Biochemist: This site on CtsR, a transcriptional regulator from Bacillota, mixes aromatic and aliphatic side chains with charged ones. How does a 66-residue minibinder cover the greasy part while accommodating the charges?

The target is: MARISDAIEAFLKELIKESKNQTVEIQRNELAKYFECAPSQINYVLMTRFDYSRGYYIESQRGGGGYIKIRQLIFSENENLYYFLIKEIGNSITKSDANRRIESLRERGIISLRESKLMRAAVDDAAIISPLNIKDEIRANILKNMVATLLG

The starting binder is: MNAEEQRHLYRLVEKIPKYSIRILKFMSKALLGFANLFLEDEPGNKRLKSTARKFERYIREAEAAQ

The two are predicted to dock like this:
């Protein structure tokens, strides 16, 4: 792991800190240019240092060259976490993404290991008897319902 | 790959003065922290010391221009 990732993280965190609304918009290609690094390095930093489990929400345009919007989330209230999770799950979620959300909740201590195992079983393909083209929609509804029960 | 990361830092210290004063300020702050980590491992490295001093100068100049 290159230490330049730490510098990129620090730079972005300073920009967020100096913003009025704890948000920064920056072009991914500009970041790569500033730090003279590959776009994959920028994506790595965003994925590993600025995900929801670390208190950040990222909006991005299609492709690696577009603008990204990084917002620091306020986790002082369960309502903020609940609404951000519901938005992030959306109307459709893959098994892989659902499991990632569930593991994030467990790592943060919001749910127990036992709860995480039950939730993963509930969103698994084996539990969802439906045509393939709507499984992800059903999964999203199931996950949102469980999140609403635990945090709502 | 400590040596490769140092060469990267040496390139950036010369390049970032071309950017806006705000980008220069925040990049210099981030990269100074990075340079100081290398100096913990190589406290006698004169090039690293010079590079860290340049980042410190950039920060002072950027803050004075605000």
């Amino acid at each position: 792991m290159a230490r330049i990732s730490d510098a990129i993280e620090a730079f972005l965190k300073e920009l967020i800190k100096e913003s009025k609304n704890q948000t920064v918009e920056i072009q991914r290609n500009e970041l790569a240019k500033y730090f003279e690094c590959a776009p994959s390095q920028i994506n790595y930093v965003l994925m590993t240092r600025f995900d929801y489990s670390r208190g950040y929400y990222i909006e991005s345009q299609r492709g690696g060259g577009g603008y990204i919007k990084i917002r620091q989330l306020i986790f002082s209230e369960n309502e903020n976490l609940y609404y951000f999770l519901i938005k992030e799950i959306g109307n459709s979620i893959t098994k892989s993404d659902a499991n990632r959300r569930i593991e994030s909740l467990r790592e943060r201590g919001i749910i127990s290991l036992r709860e995480s195992k039950l939730m993963r079983a509930a969103v698994d393909d084996a539990a969802i008897i439906s045509p393939l083209n709507i499984k992800d929609e059903i999964r999203a509804n199931i996950l949102k319902n469980m999140v609403a029960t635990l945090l709502g | 790959m400590n040596a490769e990361e140092q060469r990267h830092l040496y390139r950036l210290v010369e390049k970032i003065p071309k950017y806006s004063i705000r980008i220069l300020k925040f990049m210099s702050k981030a990269l100074l922290g990075f340079a100081n980590l290398f100096l913990e491992d190589e406290p006698g490295n004169k090039r690293l010391k010079s590079t860290a001093r340049k980042f410190e100068r950039y920060i002072r100049e950027a803050e004075a221009a605000q």

Structural biologist: We can compare variants, each made from the best design so far, the template. All structures and effects here come from computational prediction, not measurement.

Biochemist: Take the binder mutations glutamate 5 to asparagine and alanine 30 to serine. What happens?

Structural biologist: The modelled interface deteriorates sharply. In the template, Glu5 in helix 1 only grazes the target's N-terminus, while Ala30 in helix 2 rests on target Ala7 and Phe11. A hydroxyl may suit that nonpolar spot poorly, but the variant has no reliable pose, and either mutation could be responsible.

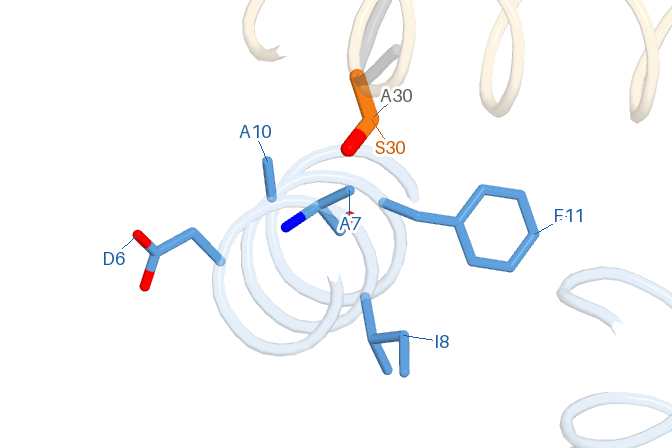
Alanine 30 to serine on the template's pose, with the old side chain gray, the new one orange, and target residues including Ala7 and Phe11 blue. The close-ups each come from a single predicted structure, whose polar contacts are dashed; the text counts only contacts that most of the models share.

Biochemist: What about leucine 31 to tyrosine?

Structural biologist: It is predicted to impair binding severely. Leu31, in helix 2, lightly touches target Ile4, Ala7 and Phe35. The variant cannot be placed confidently; perhaps a bulky phenol has no room there.

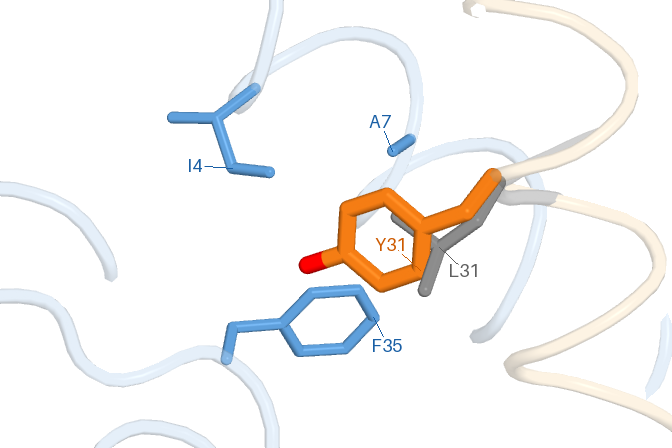
Leucine 31 to tyrosine on the template's pose, with target Ile4, Ala7 and Phe35.

Biochemist: And methionine 27 to alanine?

Structural biologist: That underperforms in silico. Met27 reaches from helix 2 to the target's Phe11, Tyr34 and Phe35. A methyl probably cannot fill the space among those rings as a flexible thioether does, and the pose becomes uncertain.

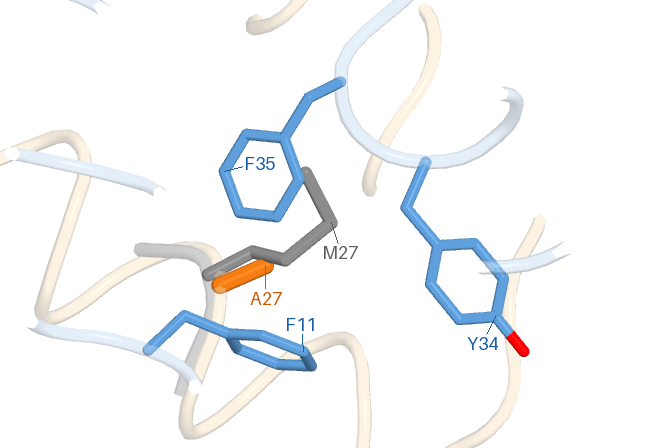
Methionine 27 to alanine, with target Phe11, Tyr34 and Phe35.

Biochemist: How does phenylalanine 38 to lysine fare?

Structural biologist: It is expected to hurt badly, leaving no dependable pose. Phe38, late in helix 2, lies against target Arg3. An aromatic ring can pair favorably with guanidinium, whereas lysine would presumably repel it.

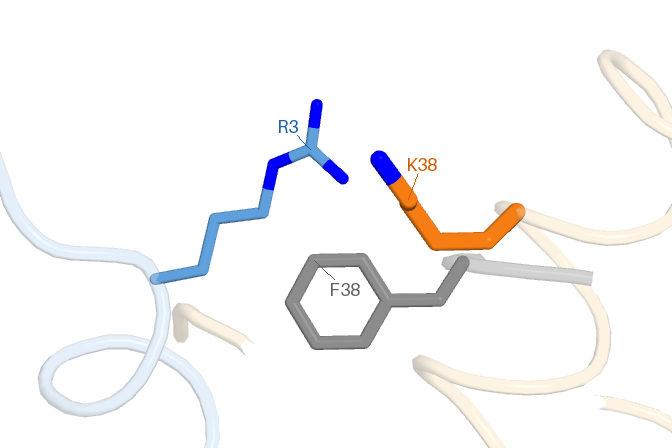
Phenylalanine 38 to lysine on the template's pose, with target Arg3.

Biochemist: What does glutamate 5 to lysine do?

Structural biologist: The modelled interface deteriorates greatly, with no settled placement. Glu5 only brushes target Met1, Ala2 and Arg3, so contacts explain little, though reversing a charge near that arginine may be unfavorable.

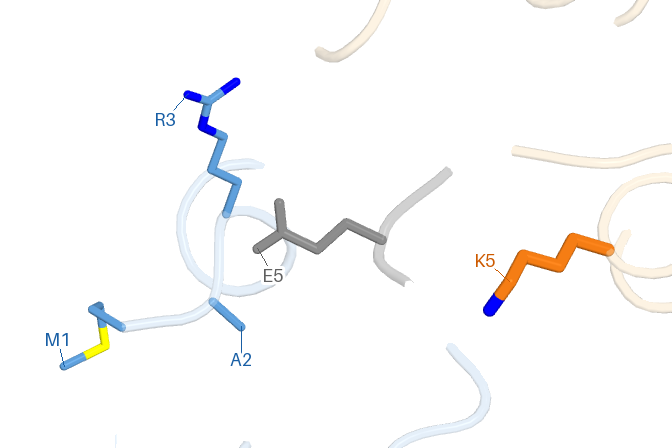
Glutamate 5 to lysine on the template's pose, with target Met1, Ala2 and Arg3.

Biochemist: And leucine 12 to threonine?

Structural biologist: It underperforms by a wide margin in silico. Leu12, in helix 1, sits against target Phe35 and Glu36. Shorter, more polar threonine likely covers them poorly and favors helix less, but there is no trustworthy pose to inspect.

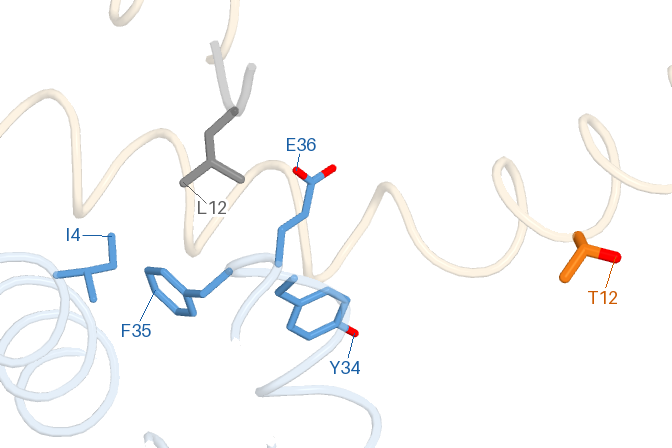
Leucine 12 to threonine on the template's pose, with target Phe35 and Glu36.

Biochemist: Suppose we pair methionine 27 to aspartate with leucine 31 to valine.

Structural biologist: The pair is predicted to impair binding, and its placement is unresolved. Aspartate would bury a charge among the target aromatics that Met27 touches, a plausible cost, though the shortening of Leu31 is not tested separately.

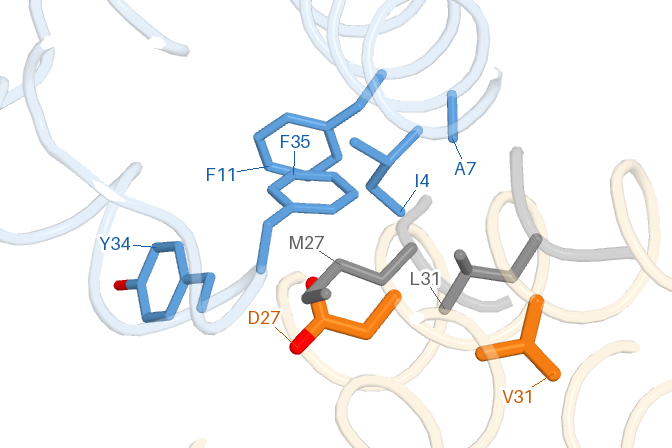
Methionine 27 to aspartate and leucine 31 to valine on the template's pose, with target Phe11, Tyr34 and Phe35.

Biochemist: What of leucine 12 to methionine with lysine 15 to arginine?

Structural biologist: Together they are expected to hurt considerably. Both original helix 1 residues contact target Glu36, Lys15 through a salt bridge. The replacements preserve hydrophobicity and charge, yet no convincing pose emerges, so shape may matter at one or both positions.

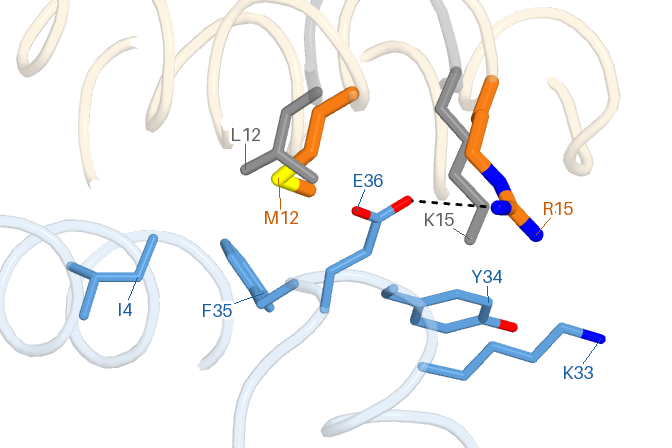
Leucine 12 to methionine and lysine 15 to arginine, with target Phe35 and Glu36.

Biochemist: And tyrosine 19 to glutamate with phenylalanine 34 to tyrosine?

Structural biologist: The modelled interface deteriorates steeply. The binder's loop residue Tyr19 leans on target Tyr34, and its helix 2 residue Phe34 on target Arg3 and Ile4. Losing the first ring or adding a hydroxyl to the second could be costly; the variant's contacts are unknown.

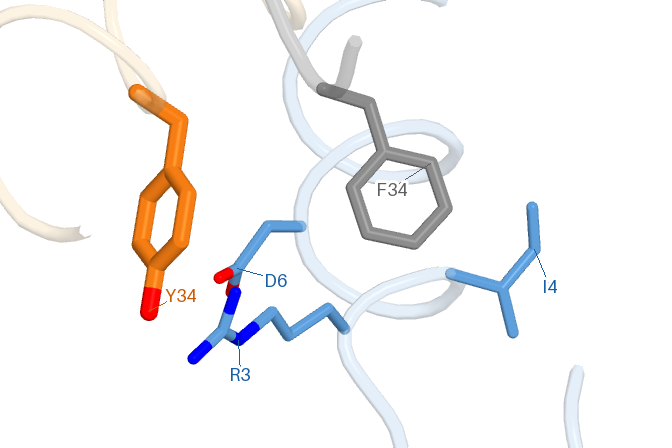
Phenylalanine 34 to tyrosine on the template's pose, with target Arg3, Ile4 and Asp6.

Biochemist: What about leucine 37 to glutamine?

Structural biologist: It outperforms the template in silico and replaces it. Either side chain at this helix 2 position only skims target Arg3, and binder His8 loses a hydrogen bond to the backbone of target Glu36. The contacts do not explain the gain.

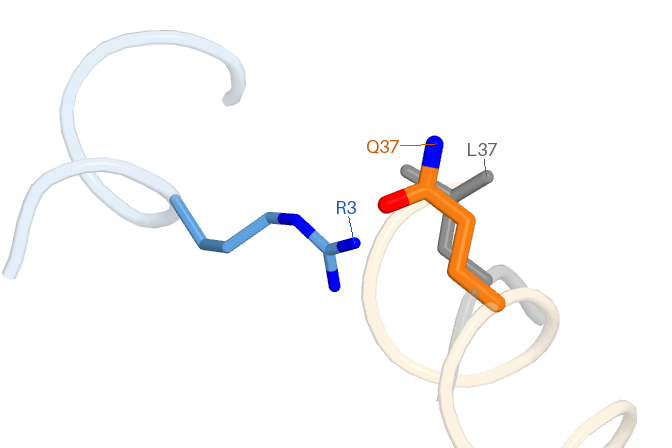
Leucine 37 to glutamine, with target Arg3.

Biochemist: And phenylalanine 34 to leucine?

Structural biologist: It is predicted to improve binding and is carried forward. In the current template Phe34 rests only on target Arg3; leucine reaches Ile4 too. Binder His8 regains its hydrogen bond, while binder Phe38 settles against Arg3 and Asp41 forms a salt bridge with it. The smaller side chain may let helix 2 seat better.

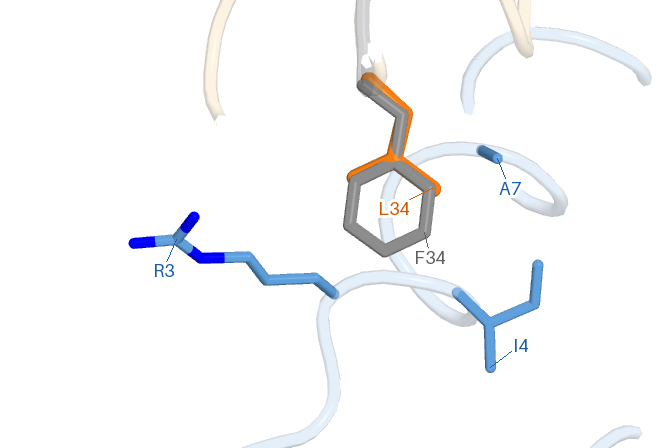
Phenylalanine 34 to leucine, with target Arg3, Ile4 and Ala7.

Biochemist: How about phenylalanine 26 to alanine with phenylalanine 55 to leucine?

Structural biologist: The modelled interface improves, making this the template. Ala26, in helix 2, keeps the contacts with target Phe11, Glu14 and Leu15 but not Glu18. Binder Arg22 and Ile23 now meet target Leu15, and His8 meets target Glu36, although Leu34 leaves target Ile4. Removing the ring may let neighbors approach, but position 55 in helix 3, despite having no steady target contact, could contribute through the fold.

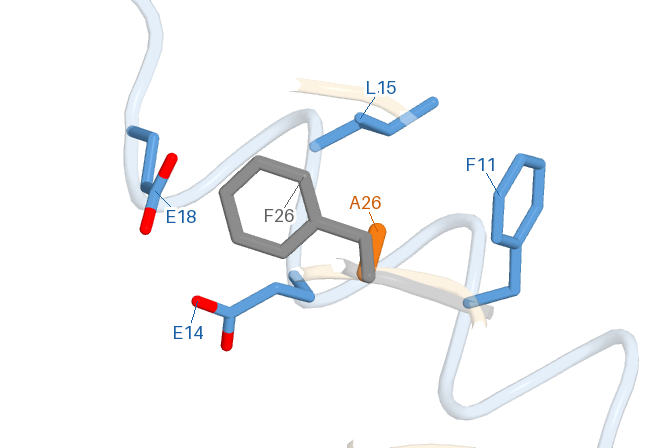
Phenylalanine 26 to alanine, with target Phe11, Glu14, Leu15 and Glu18.

Biochemist: What follows from arginine 22 to alanine with leucine 31 to valine?

Structural biologist: Predicted binding is essentially unchanged, so the template stays. In helix 2, Ala22 retains only a glancing contact with target Leu15, and Val31 loses leucine's faint contacts. Binder Ala30 trades target Ala10 for Phe35. Neither original side chain seems essential.

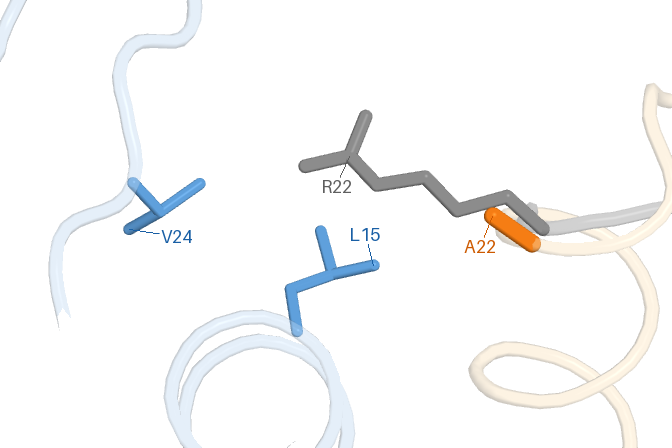
Arginine 22 to alanine, with target Leu15 and Val24.

Biochemist: And methionine 1 to valine with lysine 15 to arginine?

Structural biologist: The variant roughly matches the template in silico and is not kept. Binder position 1 makes no lasting contact either way. Arg15 preserves the salt bridge to target Glu36 but loses lysine's hydrogen bond to the backbone of target Lys33. This tolerance casts suspicion on Met12 in the earlier pair, although the template differs.

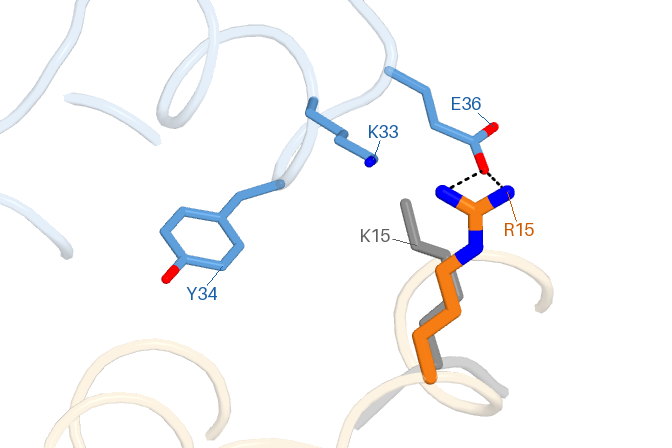
Lysine 15 to arginine, with target Lys33, Tyr34 and Glu36.

Biochemist: What about isoleucine 23 to tyrosine with alanine 26 to tryptophan?

Structural biologist: They are expected to hurt greatly. Both keep the old contacts, with Tyr23 adding target Ile26 and Glu30, and Trp26 adding target Glu18. However, binder Arg22 and Lys29 lose their packing against target Leu15 and Glu14, respectively, and binder Lys25 loses its salt bridge to Glu18. The large rings may prop helix 2 away.

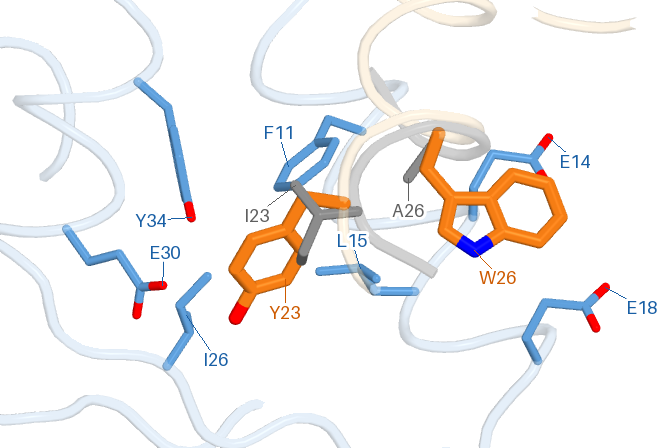
Isoleucine 23 to tyrosine and alanine 26 to tryptophan, with target Phe11, Leu15, Glu18 and Tyr34.

Biochemist: And leucine 12 to aspartate with alanine 26 to valine?

Structural biologist: That is predicted to impair binding strongly, with no credible pose. Aspartate would replace leucine's packing with a negative charge beside target Phe35 and Glu36, while branched valine might crowd target Phe11 and Leu15. Their effects cannot be separated.

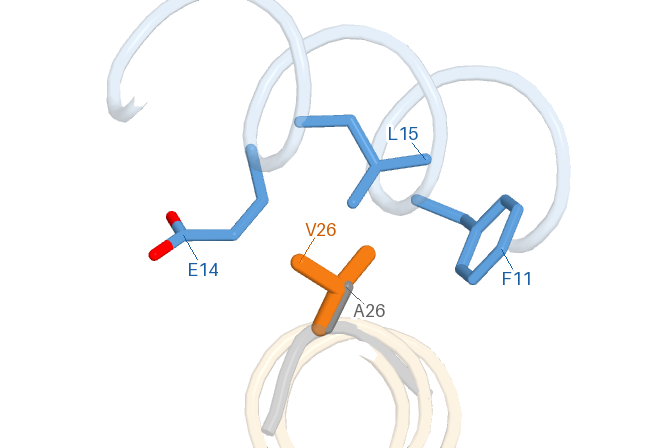
Alanine 26 to valine on the template's pose, with target Phe11, Glu14 and Leu15.

Biochemist: Which design is best overall?

Structural biologist: The one combining leucine 37 to glutamine, phenylalanine 34 to leucine, phenylalanine 26 to alanine and phenylalanine 55 to leucine. It far outperforms the start in silico, with a confidently modelled interface.

Its sequence is: MNAEEQRHLYRLVEKIPKYSIRILKAMSKALLGLANQFLEDEPGNKRLKSTARKLERYIREAEAAQ

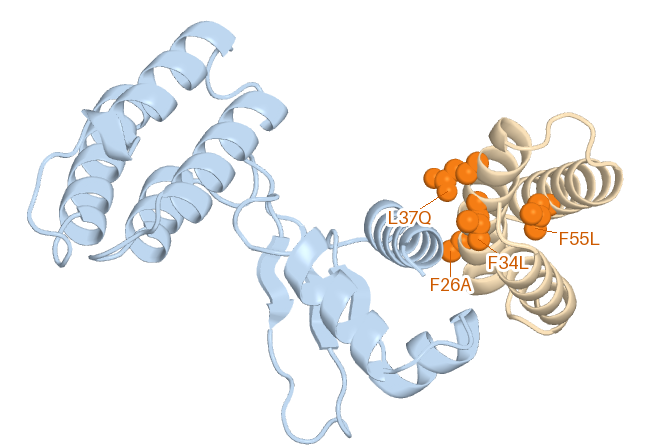
The final complex, with the target pale blue, the binder pale orange, and side chains differing from the start as orange spheres.

Biochemist: So what does this target want from a binder?

Structural biologist: The predictions favor hydrophobic cover for its Phe11, Tyr34 and Phe35, supplied by binder Leu12, Tyr19, Ile23 and Met27. Small alanines at binder positions 26 and 30 appear to fit against Phe11, though that evidence comes from paired mutations. Target Arg3 is served by an aliphatic Leu34, an aromatic Phe38 and an acidic Asp41, with glutamine preferred to leucine at 37.

Around this core, binder His8 hydrogen bonds to the target backbone, Arg11 and Lys15 pair with target Glu36, and Lys25 and Lys29 with target Glu18 and Glu14. The predictions argue against lysine at binder positions 5 or 38, polar replacements at 12, trimming Met27, tyrosine at 31, and large rings at 23 and 26 together.